# A nanobody at the helix and strand surface of HypA/HybF

The surface covered by this nanobody comprised part of a helix, a stretch of β-strand and the loops following each, mixing acidic and hydrophobic side chains. It belonged to the hydrogenase nickel incorporation protein HypA/HybF from Bacillales.

Target sequence: MHEVSLIYEVLVHVEQASRQEGMDKVTTIKLTIGNQMMVMPEALQFAFDTLRKEPAAEAELKWEIVEGNDFYIDYIEGEEASD

Starting nanobody: QVQLVESGGGLVQAGGSLRLSCAASGRTFSNYMMGWFRQAPGKEREIVGAIRRRSGSTYYADSVRGRVTISRDYAQNTVYLQMNSLKPEDTAVYYCAAGRKYVINLDNFEEFVDYWGQGTQVTVSS

Predicted complex (target, then binder):
């Protein structure tokens, strides 16, 4: 499924970033999605809910639709280990 | 709240070097991405570079790549901009910036800046 493959790659990147930056818990993942990517928002959310795991098990997925065929993570937010 | 205070600006000859410092006050300096921006008279503010909060990964704008280095000292709550081979076009007010979000594309960092310093003037004479 197109959305499943996209979310899998997002979660791999998020896990790597959280490790590098010391986030025990990821709270937000923000995407930019080109309107030519043919992404269905409900299918994307379902894939995310199905595949998410620590550190992003409780993260909120957000997105913005833009013109074009880009797909990328804008930013993530998370909680630090010491706090 | 975070307060950012730049220092180290001044007059320098073309070809010279200068190190700017940005002292951060407040808790949790280690939780912020840090960056340097500059604005010449009559021009839009532009990114010089940025450094991630923990990994220390850096980004530099094409106009300065190879001539600048950003580093940070977590014990002193300070970020530095080392500038070498300075050119008259580097003349600008330089601003320190901080943001909490982990921004994937660092060239977009300006959108996500939470705190700005007041700036320090760098003037490069020919």

Nothing was measured in a laboratory: every structure and outcome was a computed prediction. Each step mutated the parent, meaning the best design so far, which stayed in place unless improved upon. Residues are numbered sequentially along each chain, without an antibody scheme.

## Step 1: Y102N/V103F

In the binder's CDR3 loop, Y102 lay against target A17, E21, M23 and I76, pairing backbones with I76, while V103 grazed target D74 and Y75. Predicted recognition was poorer than in the parent. No reliable pose emerged; losing the ring was a plausible cause, inseparable here from the added bulk at 103.

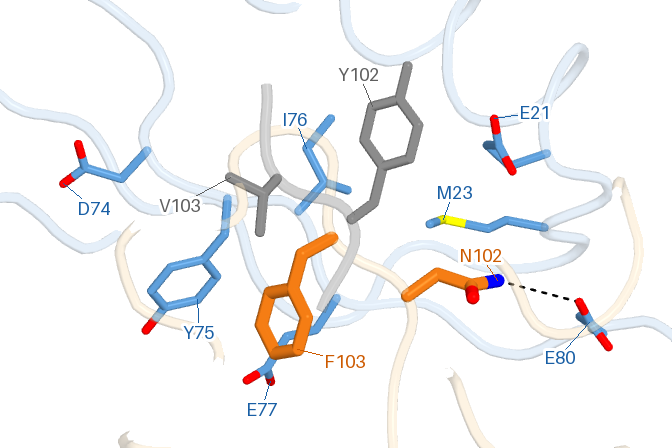
Y102N/V103F near target E21, M23, Y75 and I76, with old side chains gray, new ones orange and target residues blue. These views use one predicted model apiece and draw its polar contacts as dashes; the discussion ignores those that don't recur across predictions.

## Step 2: R54K/S55L

Both CDR2 residues hydrogen-bonded to target E21. The pair of mutations matched the parent in the prediction. K54 kept its backbone bond, while L55 traded its bonds for packing against target Q20, perhaps an even exchange.

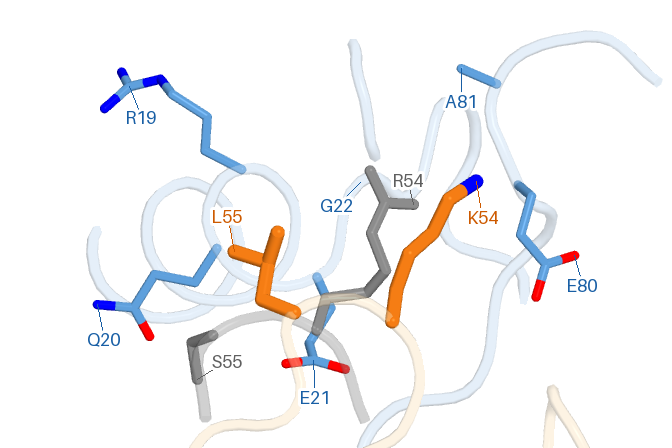
R54K/S55L near target Q20, E21 and G22.

## Step 3: R53I/K101F

Binder R53 formed salt bridges with target E21 and E80, as K101 did with target E77. The computed binding verdict was strongly unfavorable. The complex could not be placed with confidence, probably because hydrophobic groups could not replace positive charges facing acids.

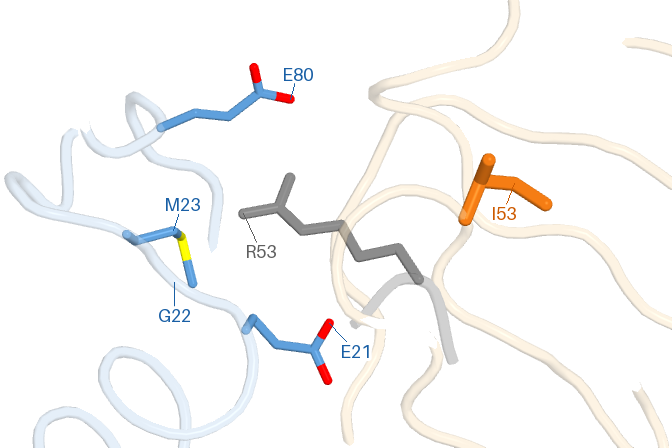
R53I near target E21, M23 and E80.

## Step 4: K101N/N105L

Binder K101 rested on target Y75 and paired with E77; N105 only brushed target D74. The modelled interface became much weaker. No dependable pose remained, and suspicion again fell on the missing lysine, though neither mutation was isolated.

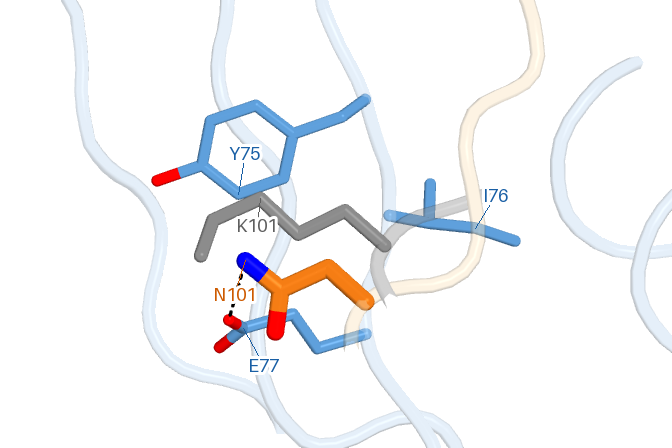
K101N near target Y75, I76 and E77.

## Step 5: I104N

Binder I104 touched target I73 and D74, with a backbone hydrogen bond to the latter. Predicted recognition improved greatly, and I104N was carried forward. N104 kept that bond and the I73 contact, while binder R100 gained a hydrogen bond to the backbone of target G78. An amide may have suited this polar strand edge better than a branched hydrocarbon.

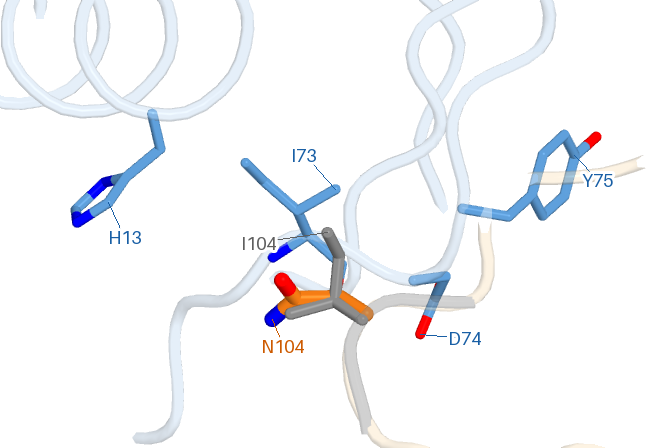
I104N near target H13, I73 and D74.

## Step 6: F112L

Binder F112, in CDR3, leaned on target Y75. The mutant fell far short of its parent in the prediction. L112 still reached Y75, but binder R100 lost its links to target G78 and E80, and N104 its packing on target I73. The ring may have braced the whole loop.

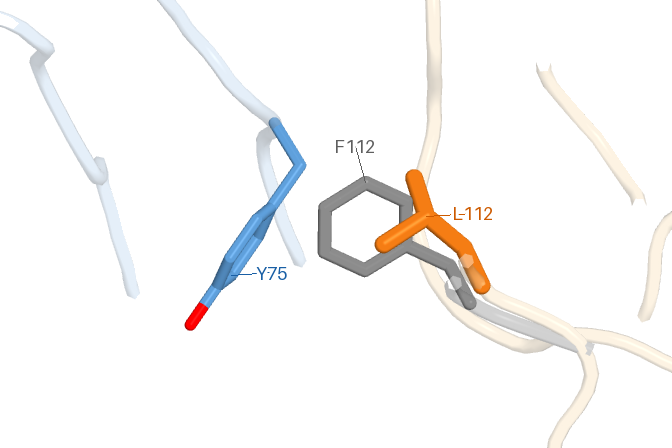
F112L beside target Y75.

## Step 7: R100N

Binder R100 bonded to the backbone of target G78 and formed a salt bridge with E80. The verdict on predicted binding was sharply unfavorable. N100 made no stable contact, and binder R53 also lost its E80 bridge. Asparagine presumably lacked the necessary reach and charge.

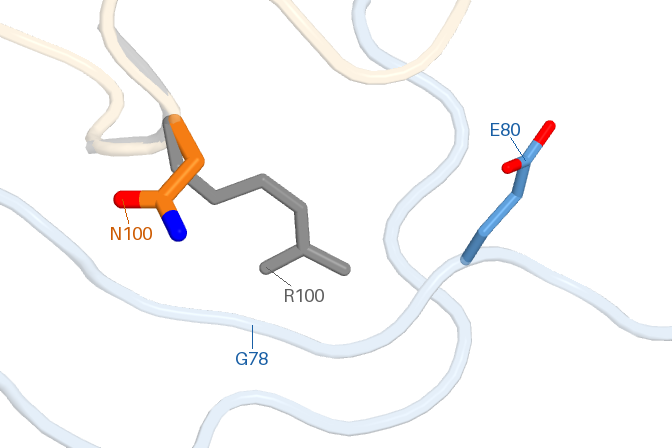
R100N near target G78 and E80.

## Step 8: R52P/Y102S

Binder R52 touched target E21, and Y102 spanned the target's helix and strand. The computed interface weakened greatly. With no trustworthy pose, either a CDR2 loop distorted by proline or a gap left by serine could have been responsible.

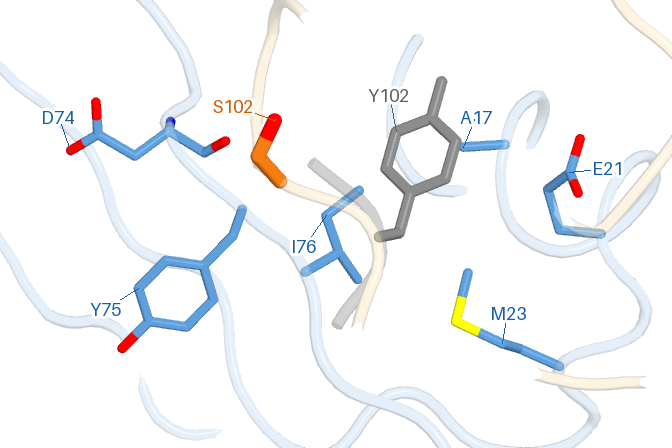
Y102S, laid onto the parent's pose, near target A17, E21, M23 and I76.

## Step 9: K101Y

Binder K101 lay along target Y75, its charge meeting E77. Predicted recognition was far poorer than in the parent. The mutant had no convincing pose. This single change suggested that a ring could not substitute for the salt bridge, consistent with both earlier replacements of the lysine.

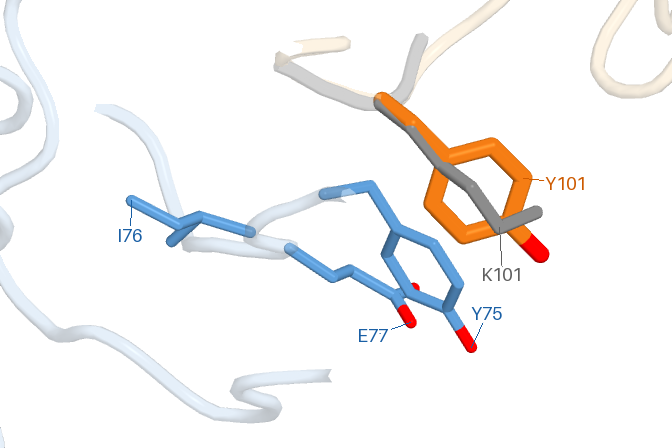
K101Y near target Y75, I76 and E77.

## Step 10: N105Y/F112Y

Binder N105 scarcely reached target D74, while F112 rested on target Y75. The pair was predicted to outperform the parent, and both mutations were kept alongside I104N. Y105 now lay against target Y72, and Y112 retained the Y75 contact. The added aromatic packing was a likely benefit, although this step could not divide the credit.

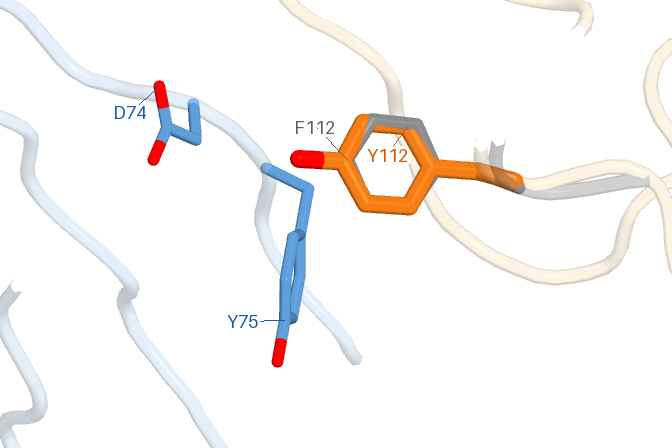
F112Y near target D74 and Y75.

## Step 11: V103L/Y112L

Binder V103 skimmed target D74 and Y75, and Y112 sat against Y75. The computed binding verdict was heavily unfavorable. No pose was well supported. The result echoed the earlier leucine at 112, though L103 may have contributed.

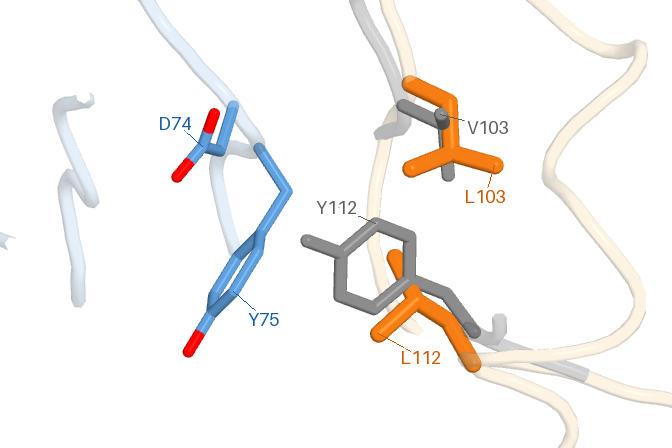
V103L/Y112L near target D74 and Y75.

## Step 12: Y102H

Binder Y102 nestled among target A17, E21, M23 and I76. The modelled interface became weaker. H102 kept the same partners and backbone bond, but binder R53 lost its salt bridge to target E80. A smaller, more polar ring probably fitted this largely hydrophobic patch less well.

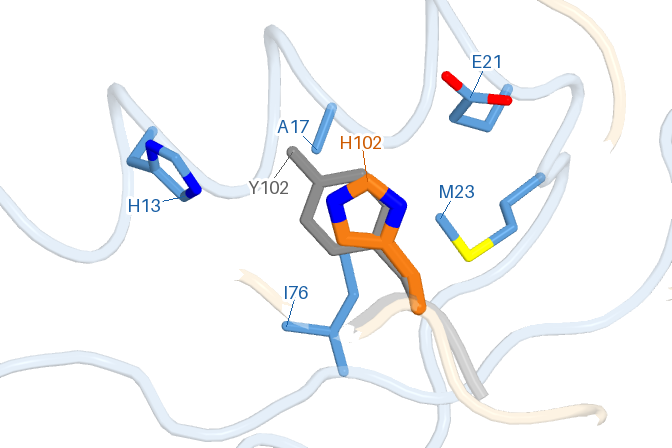
Y102H near target A17, E21, M23 and I76.

## Step 13: Y102E/N104K

Binder Y102 covered that same patch, while N104, in this parent, hydrogen-bonded to target H13 and the backbones of I73 and D74. Predicted recognition was much poorer. No reliable arrangement was found. Burying a carboxylate near target E21 and removing the amide's bonds could each have been costly.

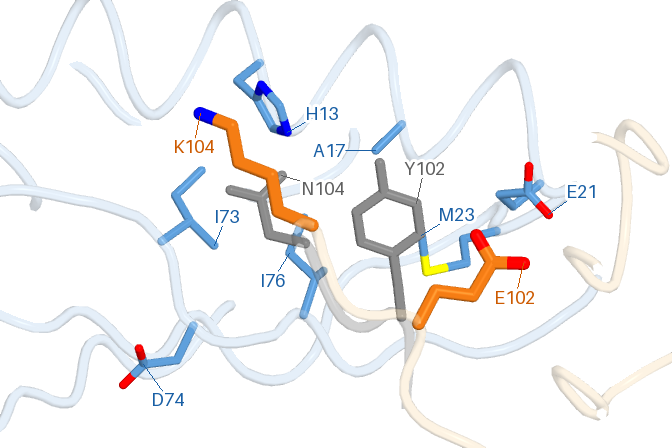
Y102E/N104K, laid onto the parent's pose, near target H13, E21, M23 and I73.

## Step 14: R53H/Y102F

Binder R53 bonded to target E21 and E80, and Y102 occupied the patch around target M23. In the prediction, the pair greatly underperformed the parent. H53 had no steady partner, and F102 stopped packing against target A17 and I76. The pose shifted, gaining links such as binder S30 to target E80 but breaking binder R100's salt bridge. The new contacts apparently did not make up for the old.

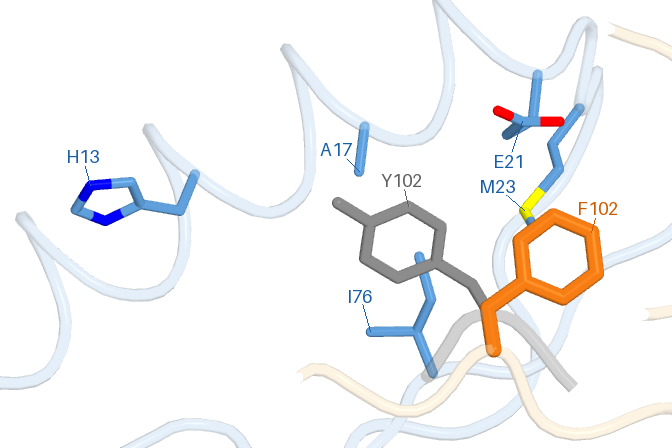
Y102F near target A17, E21, M23 and I76.

## Step 15: Y105V

Binder Y105 lay against target Y72. The verdict on modelled binding was strongly unfavorable. V105 still touched Y72, so the contacts alone did not explain the drop; valine may have offered too little surface compared with a ring.

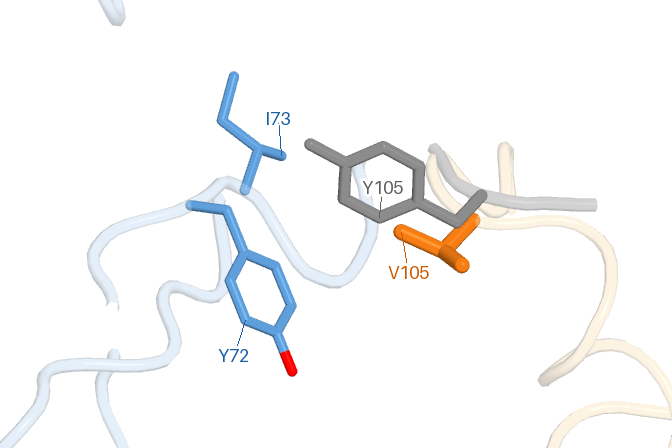
Y105V near target Y72 and I73.

## Step 16: N31R/R54K

Binder N31, in CDR1, touched target E80, and R54 contacted target E21. The predicted interface became neither stronger nor weaker. R31 added salt bridges to target E80 and D83 and a hydrogen bond to S82, while K54 preserved the E21 contacts. Bonds to a presumably mobile, solvated chain end may have been worth little.

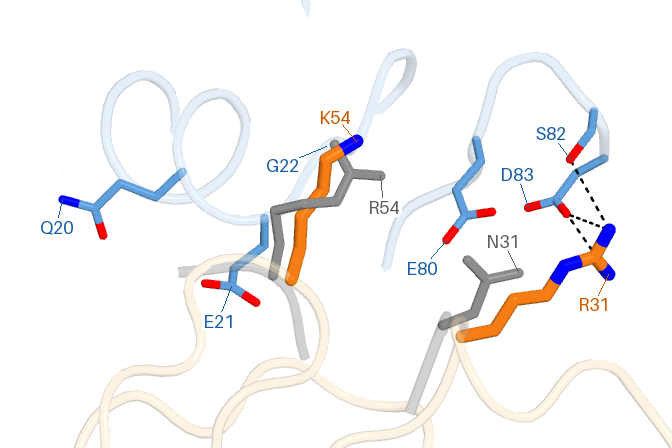
N31R/R54K near target E21, E80, S82 and D83.

## Step 17: Y102F/Y105N

Binder Y102 contacted the target's M23 patch, and Y105 met target Y72. Computed recognition fell far below the parent's. F102 lost M23, N105 merely grazed target D74, and binder N104 lost its bond to the target I73 backbone. Giving up Y72 probably hurt, but the cost of removing the hydroxyl at 102 remained unresolved.

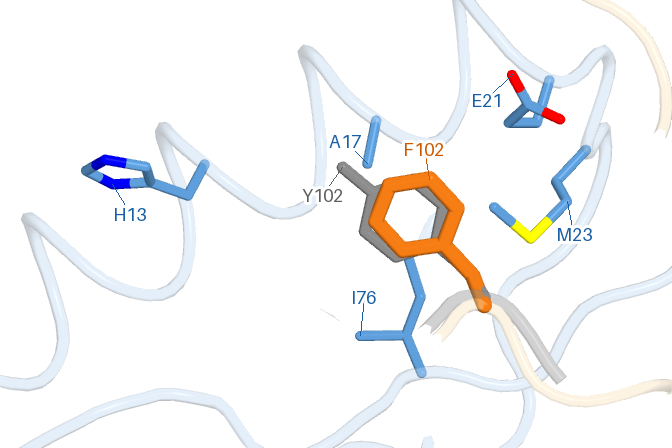
Y102F near target A17, E21, M23 and I76.

## Step 18: Y102G/V103Y

Binder Y102 packed between the target's helix and strand, whereas V103 hardly met target D74 and Y75. The mutant was predicted to trail the parent by a wide margin. Its placement was uncertain. Neighboring side chains in an extended segment point opposite ways, so a tyrosine at 103 was unlikely to fill the vacancy.

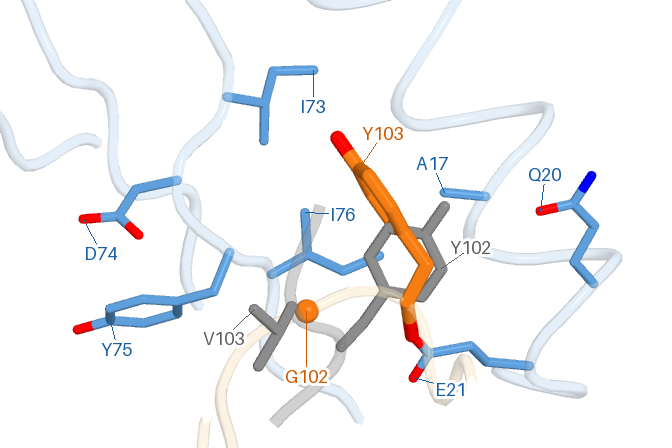
Y102G/V103Y near target A17, E21, D74, Y75 and I76.

## The resulting design

The best design was I104N/N105Y/F112Y, with a confidently modelled interface and predicted binding far better than at the start.

Final sequence: QVQLVESGGGLVQAGGSLRLSCAASGRTFSNYMMGWFRQAPGKEREIVGAIRRRSGSTYYADSVRGRVTISRDYAQNTVYLQMNSLKPEDTAVYYCAAGRKYVNYLDNFEEYVDYWGQGTQVTVSS

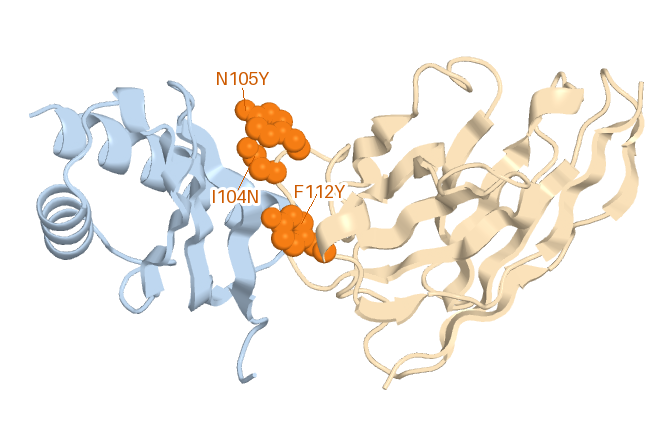
The whole final complex, with the target pale blue, the binder pale orange and side chains that differ from the start as orange spheres.

## What this target wants from a binder

The predictions favored a CDR3 that paired its backbone with target D74 and I76 and placed a small polar amide at binder position 104, within bonding reach of target H13 and the I73 backbone. Around it they favored aromatic rings: tyrosine at 102 for the patch of target A17, E21, M23 and I76, tyrosine at 105 against target Y72, and tyrosine or phenylalanine at 112 against target Y75.

They also favored long, positive side chains facing the acids, with binder R100 at target E80 and K101 at target E77. Binder R53 appeared to belong in this group, although it was only changed in pairs. Binder positions 31, 54 and 55 tolerated the mutations tried, without predicted gain.

The changes to avoid, by these predictions, were removing the central charges, replacing Y102, and shrinking the rings at 105 or 112 to aliphatic side chains, even when the smaller residue still touched the same partner.